# Side-chain swaps in a minibinder against an Aeromicrobium NIPSNAP protein

The starting design is a 66-residue minibinder with two helices, and modelling cannot say with confidence how it sits on its target, a NIPSNAP domain-containing protein from Aeromicrobium.

Target sequence: MADEILELRQYTLKPGTRDGFIARFEREFLDTQEAVGIHVLGTFVDLDDADRFVWFRGFPSLEEREQSLAAFYGGPVWAAWGAETNADLIDSDDVLMLRPRPGKPGLPVSVFGELAVRVWTVGSDLDEASLVTAIDAAGGDVLLTHPGPNTFRLPVRDDRVVVALGGDGLPGGDLQRLRLAPTERPALR

Starting binder: SEEARQELLRDFNIALNAFQDAVFAYFRRKYAGSSDREMQSAYAPARKGEHKEWYEILEAMLKALE

The predicted pose of the binder on its target:
């Protein structure tokens, strides 16, 4: 099943809480999101920041995204565990709503130790097509800002980006670099 | 008791979710003639303020339960 929408989500956690947060996430939020049509595509720790948790989730469409998010956050699992989960967070607003290129798969299925993620802000100074060409040449996968609106109450960043997954020798000028390792229950399966 | 604590957390989360949905619906109606970006920009301060205050209240409720 191909997802039209992929969210790259970066959470900053209170010091010392990441392990417990991940344990709860893997226990309570993987299968239960899947049950309402949310595809948990990968969960990761940031190798360079002990307080950052990074994860991807996917949806078949914007309409299904709105419906599935309403079902999950209005459902019994979030009612039981949401307050404890939010108490660990300093920031959960760093969310990019992305899409794969037409005819390309979403998030790569295989992760071998480390996943490199690079983010470029696209504007008048940076050419999206040139970045995409460079990422392709470097052997990476590309995600782009989804042009559709955010129709749910959880925030999404409004900057236009190009995201590279993997690849060697990518160009400079990126806003962010992440070195990610999958959690013990890798959602990529 | 652990049962009382779990019941309080569940009731709190249900109430907060309903409140957040109502606030978001208000902004969607008020900004119906505007772009989604404008609506989300107007909503963001309310979302942030309500989130912080609700969790401070939860902490006080849990302490009182002890």
């Amino acid at each position: 099943m191909a997802d039209e929408i992929l969210e790259l989500r970066q959470y900053t956690l209170k010091p010392g809480t990441r392990d417990g947060f991940i344990a709860r996430f893997e226990r309570e939020f993987l299968d239960t999101q899947e049950a309402v049509g949310i595809h948990v595509l990968g969960t990761f720790v940031d190798l360079d920041d002990a307080d950052r948790f990074v994860w991807f989730r996917g949806f078949p469409s914007l309409e299904e995204r709105e419906q599935s998010l309403a079902a999950f956050y209005g459902g019994p699992v979030w009612a039981a565990w949401g307050a404890e989960t939010n108490a660990d967070l300093i920031d959960s607003d760093d969310v990019l709503m992305l899409r794969p290129r037409p005819g390309k798969p979403g998030l790569p299925v295989s992760v071998f130790g480390e996943l490199a993620v690079r983010v470029w802000t696209v504007g008048s100074d940076l050419d999206e097509a040139s970045l995409v060409t460079a990422i392709d040449a470097a052997g990476g996968d590309v995600l782009l800002t989804h042009p559709g609106p955010n129709t749910f109450r959880l925030p999404v960043r409004d900057d236009r980006v190009v995201v590279a997954l993997g690849g060697d020798g990518l160009p400079g000028g990126d806003l962010q670099r992440l070195r990610l390792a999958p959690t013990e229950r890798p959602a990529l399966r | 008791s652990e049962e009382a604590r779990q019941e309080l957390l569940r009731d709190f989360n249900i109430a907060l979710n309903a409140f957040q949905d109502a606030v978001f619906a208000y902004f969607r109606r008020k900004y119906a003639g505007s772009s989604d970006r404008e609506m989300q920009s107007a909503y963001a301060p309310a979302r942030k303020g309500e989130h912080k205050e609700w969790y401070e209240i939860l902490e006080a409720m849990l302490k009182a339960l002890e």

Every structure here is predicted, and the effect of each swap is inferred from those predictions, not measured. Each trial modifies the best design so far, called the reference, and is compared with it.

## The middle of the binder

Trial 1 puts glutamate in place of Arg28, on helix 1, and predicted binding is essentially unchanged. The swap reverses a charge, but the glutamate finds no lasting partner on the target, and the arginine has no reliable placement to compare with. The starting design remains the reference.

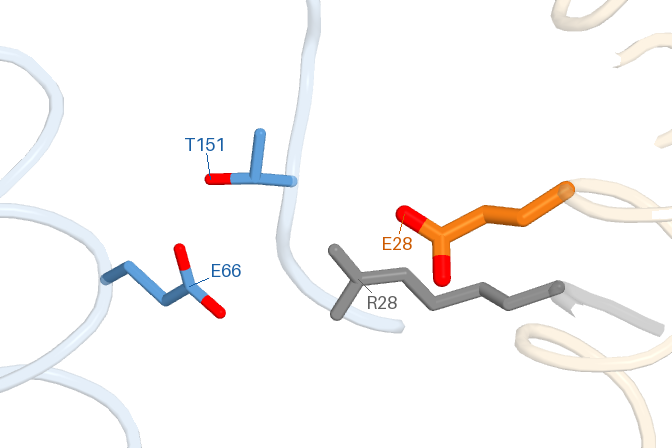
Glutamate (orange) in place of Arg28 (gray), with target Glu66 and Thr151 in blue. Here and below, any dashes link polar atoms that lie close in one sampled model; some don't hold up in repeat predictions, and the text doesn't count them.

Trial 2 puts tyrosine in place of both Asp21 on helix 1 and Arg37 on helix 2. Computed binding goes down, and the pair is dropped. Two charges give way to aromatic rings, but neither design docks convincingly, so contacts cannot explain the loss.

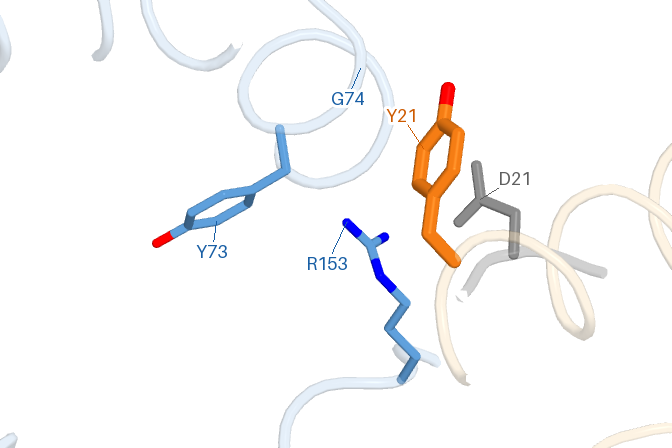
Tyrosine in place of Asp21, with target Tyr73, Gly74 and Arg153.

In trial 3, alanine in place of Phe24 is predicted to be damaging. Helix 1 loses a large hydrophobic side chain, though the binder's position is too uncertain, before and after, to identify a lost contact. Phenylalanine stays.

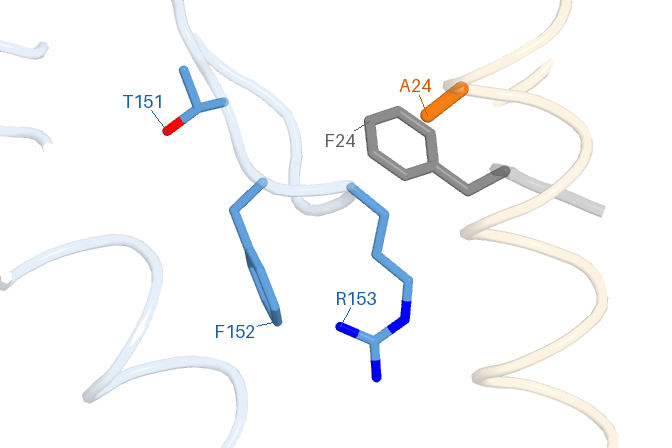
Alanine in place of Phe24, with target Thr151, Phe152 and Arg153.

## Helix 1 and the target's helical surface

Trial 4 puts arginine in place of Gln6, and predicted affinity is much higher. Where the glutamine version has no settled position, Arg6 lies against target Trp81 and forms a salt bridge with target Glu84. Arginine suits such a site because its long chain and flat, positive tip can cover an aromatic ring while pairing with an acid. That combination plausibly anchors the helix, and this design becomes the reference.

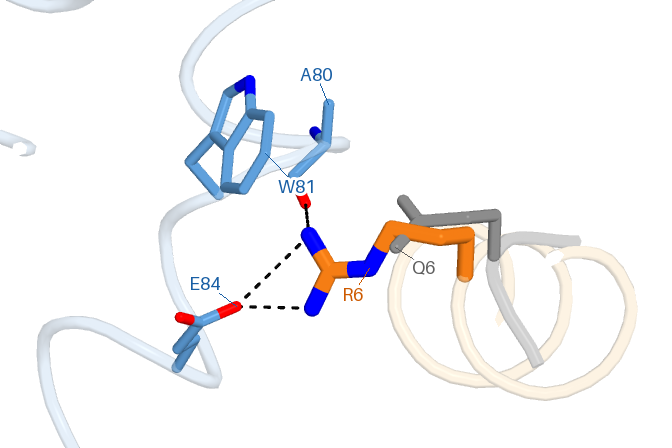
Arginine in place of Gln6, with target Ala80, Trp81 and Glu84.

With threonine in place of Asn17 in trial 5, computed binding goes up. The asparagine hydrogen-bonds to the backbone of target Tyr73, whereas threonine only grazes target Tyr73, Gly74, Trp78 and Arg153. The contacts offer no clear reason for the gain, although a compact, less polar residue may be easier to accommodate here. Thr17 is carried forward.

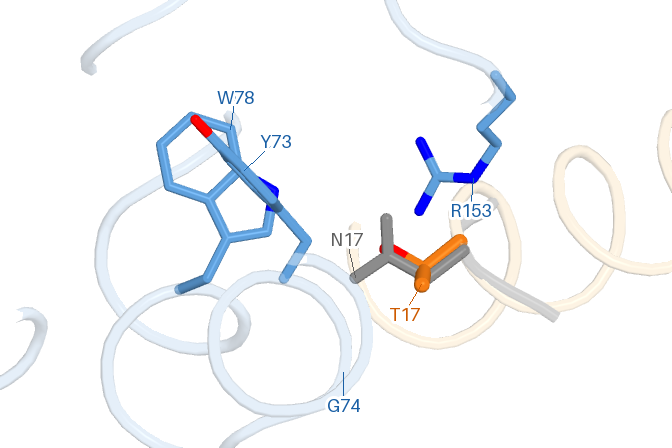
Threonine in place of Asn17, with target Tyr73, Gly74, Trp78 and Arg153.

## Along helix 2

Trial 6 combines asparagine in place of Asp36 with methionine in place of Tyr55. Predicted binding is improved. Asn36 keeps the aspartate's contact with target Pro149 and adds a hydrogen bond to the backbone of target Asn150, perhaps because an amide can donate hydrogen bonds and a carboxylate cannot.

Met55 still rests on target Asn86, but lacks the tyrosine's hydrogen bond to it and its contact with target Ala83. Meanwhile, binder Leu58 takes over from binder Phe12 against that alanine. Either swap could account for the gain, and both enter the reference.

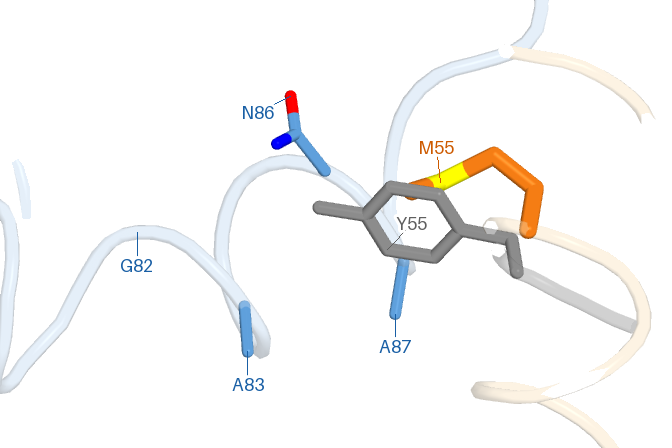
Methionine in place of Tyr55, with target Gly82, Ala83, Asn86 and Ala87.

Leucine in place of Lys48, in trial 7, is predicted to destabilize the complex severely. Both side chains merely brush target Asp93, and binder Gln40 and Tyr43 even gain contacts with target Asn150 and Arg153, so direct contacts do not account for the result. Losing a longer-range attraction between lysine and the aspartate is one possibility. Lys48 stays.

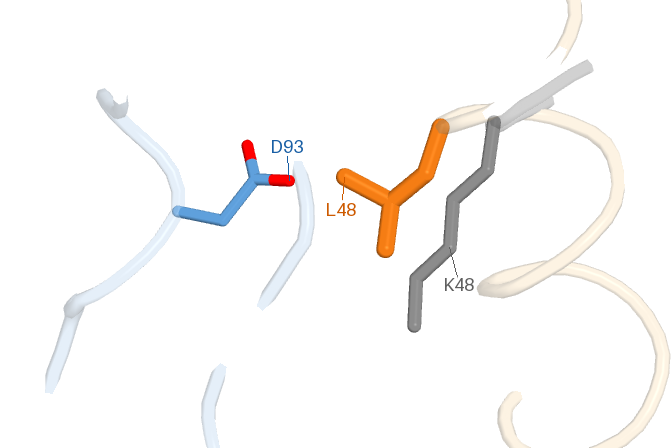
Leucine in place of Lys48, with target Asp93.

Trial 8 puts glutamine in place of Arg37, and computed binding falls steeply. Glutamine still lies against target Asp158, but being neutral, it cannot keep the arginine's salt bridge. Binder Gln40 also loses its hydrogen bonds to the backbone of target Asn150 and Phe152, suggesting that the charge pair holds helix 2 in register with this loop. The swap is discarded.

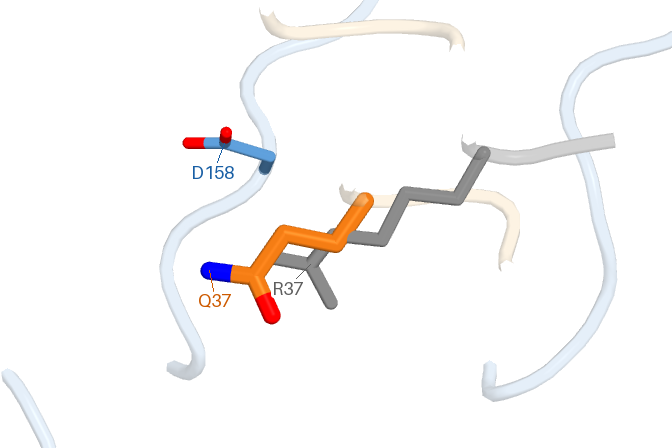
Glutamine in place of Arg37, with target Asp158.

## The length of helix 1 and its neighbors

In trial 9, lysine in place of Arg28 is predicted to be tolerated, with little change either way. The arginine forms a salt bridge with target Glu66, while lysine makes only glancing contact with it. A positive charge nearby may therefore be enough. The reference keeps arginine.

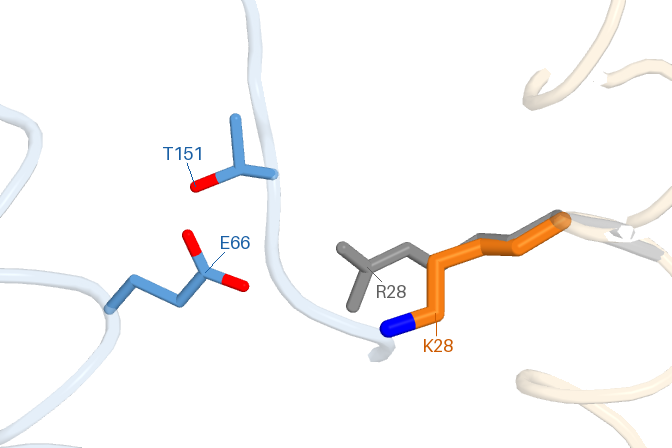
Lysine in place of Arg28, with target Glu66 and Thr151.

Trial 10 pairs tyrosine in place of Thr17 with serine in place of Tyr43, on helix 2. Predicted affinity is far lower. In the reference, Thr17 lightly touches target Tyr73, Trp78 and Arg153, and the ring of binder Tyr43 leans on that same arginine. The variant has no dependable binding position. Crowding at 17, the missing ring at 43, or both could be responsible, and neither swap is kept.

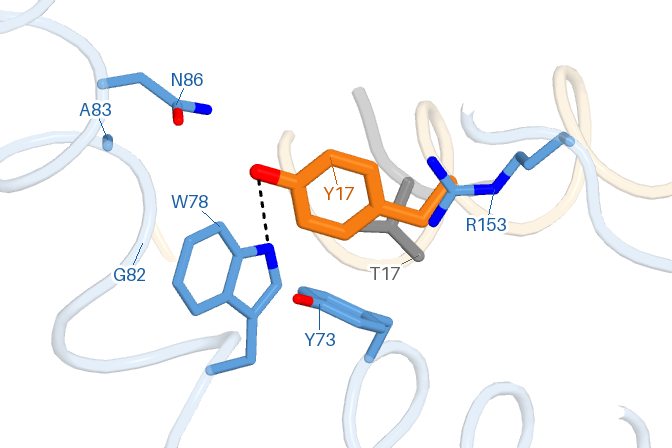
Tyrosine in place of Thr17, with target residues including Tyr73, Trp78 and Arg153.

Trial 11 introduces glutamate in place of Arg6 and lysine in place of Leu9, and predicted binding is greatly reduced. Position 6 loses its hold on target Trp81 and Glu84. Lys9 picks up a salt bridge to that glutamate but gives up the leucine's packing against target Ala83. Binder Asn13 and Met55 gain contacts with target Ala79 and Ala87, respectively. A relocated salt bridge apparently cannot replace the original arrangement, although the effects of the two swaps cannot be separated. The reference stands.

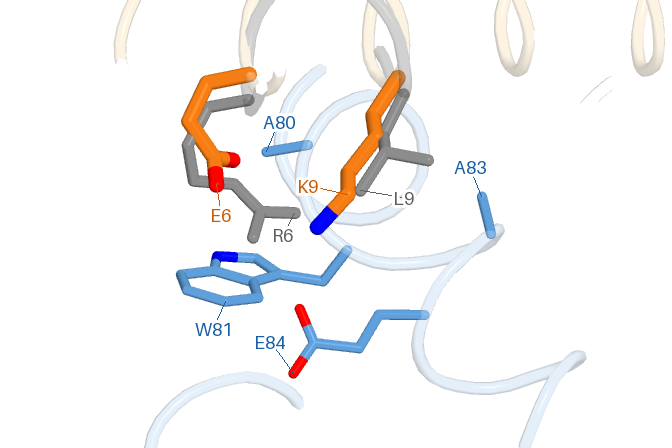
Glutamate in place of Arg6 and lysine in place of Leu9, with target Ala80, Trp81, Ala83 and Glu84.

Tyrosine in place of Arg28, in trial 12, is predicted to be highly damaging. The salt bridge to target Glu66 goes, and the binder can no longer be placed reliably. Given the lysine result, lost charge is a reasonable explanation, though the ring's bulk may contribute. Arg28 is retained.

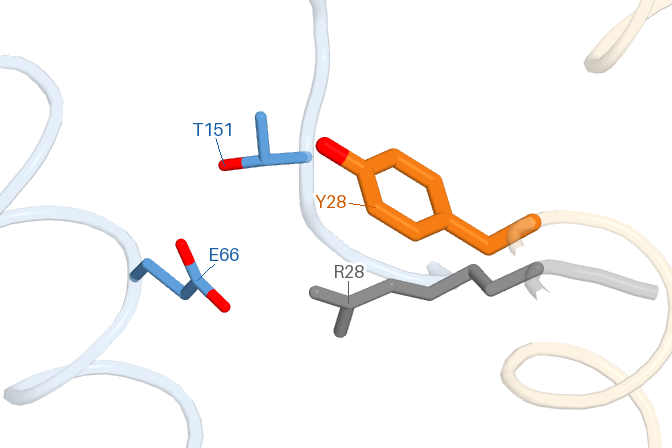
Tyrosine in place of Arg28, with target Glu66 and Thr151.

Trial 13 puts methionine in place of Leu16 and valine in place of Phe24. Computed binding goes down sharply. In the reference, Leu16 scarcely reaches target Asn86, whereas Phe24 lies across target Thr151, Phe152 and Arg153. The variant's docking is uncertain. Valine is probably too short to cover that loop, which would agree with the alanine result in trial 3, but the methionine may share the blame. Both swaps are dropped.

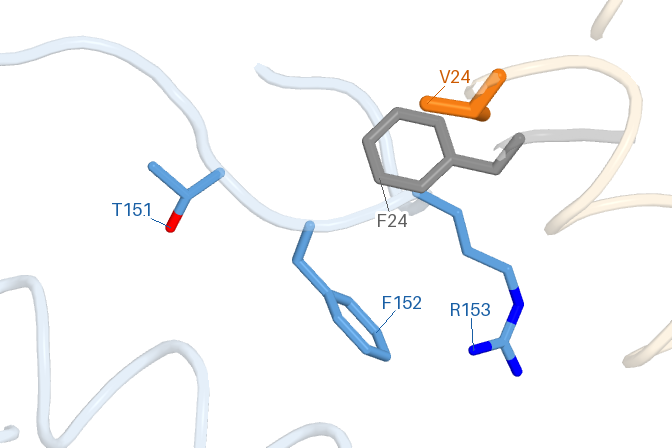
Valine in place of Phe24, with target Thr151, Phe152 and Arg153.

## Opposite target Asp158 and Glu66

With phenylalanine in place of Arg37 in trial 14, predicted affinity is much lower. The ring keeps contact with target Asp158 but cannot pair with its charge. Binder Gln40 again loses both hydrogen bonds to the target backbone, and binder Arg47 loses its salt bridge to target Asp93. A new hydrogen bond from binder Tyr43 to the backbone of target Arg153 and a salt bridge from binder Lys48 to target Asp91 apparently fail to compensate. Arginine stays.

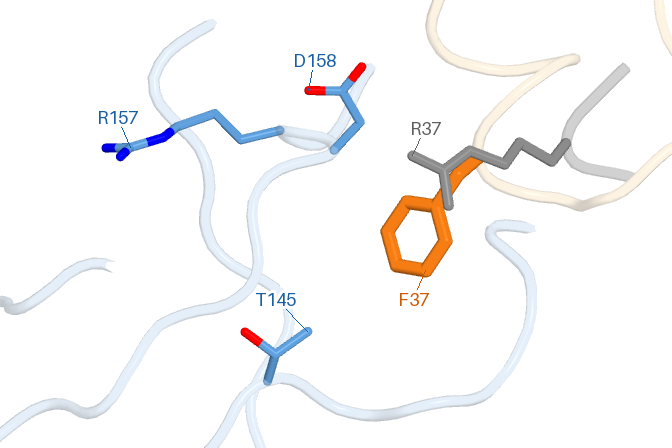
Phenylalanine in place of Arg37, with target Thr145, Arg157 and Asp158.

Trial 15 tests tyrosine in place of Arg37, this time alone, and it is predicted to destabilize the complex greatly. Tyrosine also meets target Asp158 without a salt bridge, and the same Gln40 and Arg47 interactions disappear. Binder Ser41 gains a hydrogen bond to that aspartate, and binder Asp21 and Tyr43 gain contacts with target Arg153. Since three neutral replacements all touch the aspartate and all fare poorly, charge is the likely requirement. The reference is unchanged.

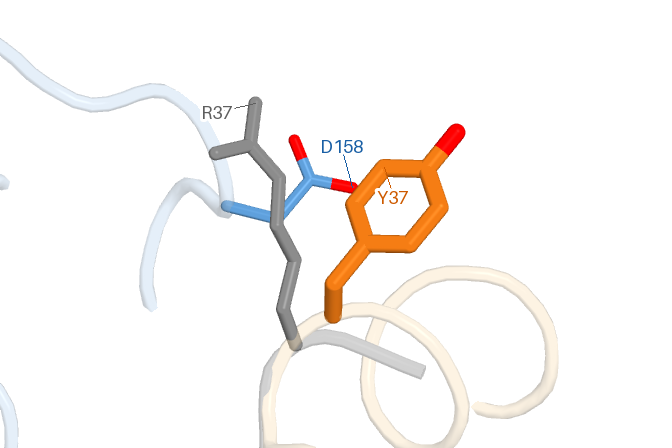
Tyrosine in place of Arg37, with target Asp158 and the old binder overlaid on the new pose.

Trial 16 puts alanine in place of Arg28, and predicted binding is strongly reduced. Alanine loses the salt bridge to target Glu66 and makes no consistent contact, although binder Arg37 adds a hydrogen bond to the backbone of target Asp158. Small and large neutral residues both do badly here while lysine is tolerated, which points to charge. Glutamate probably made no difference in trial 1 because that design had no settled interface to lose. The swap is not kept.

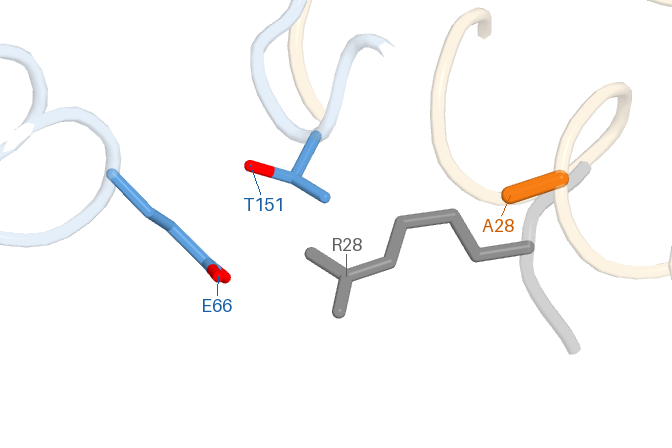
Alanine in place of Arg28, with target Glu66 and Thr151.

## The whole interface

The best design comes from trial 6 and carries Arg6, Thr17, Asn36 and Met55. Its predicted affinity is far higher than the starting design's, and its interface is modelled with confidence.

Final binder: SEEARRELLRDFNIALTAFQDAVFAYFRRKYAGSSNREMQSAYAPARKGEHKEWMEILEAMLKALE

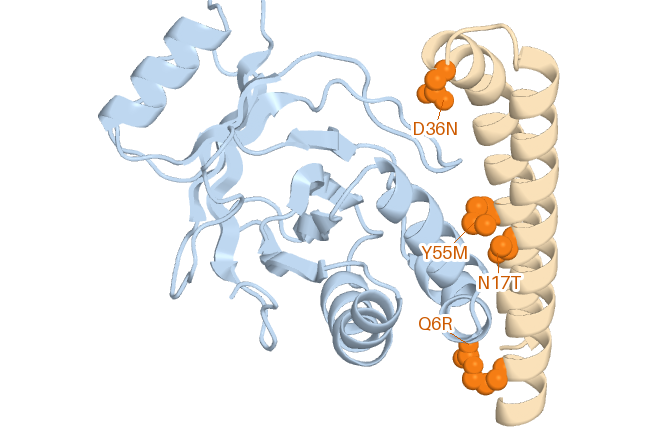
The final complex, with the target pale blue, the binder pale orange and the side chains that differ from the start as orange spheres.

The predictions favor positive side chains opposite the target's acids: arginine at binder position 6 for target Glu84 and Trp81, arginine at 37 for target Asp158, and arginine or lysine at 28 for target Glu66. They also favor lysine over leucine at 48, near the target Asp93 that binder Arg47 engages.

Along the target loop from Pro149 to Arg153, the favored binder supplies aromatic packing from Phe24 and Tyr43, hydrogen bonds from Gln20, Asn36 and Gln40, and a salt bridge from Asp21. Against the target's alanine-rich helical surface it places hydrophobic Leu9, Ile14, Met55 and Leu58, with a compact threonine at 17. Many of these roles rest on modelled contacts or paired swaps, so they are less certain than the single-swap results.

The changes to avoid, by these predictions, are neutralizing the positive charges at 28, 37 and 48, giving up Arg6, and shrinking Phe24. Extra contacts elsewhere repeatedly fail to make up for a lost charge.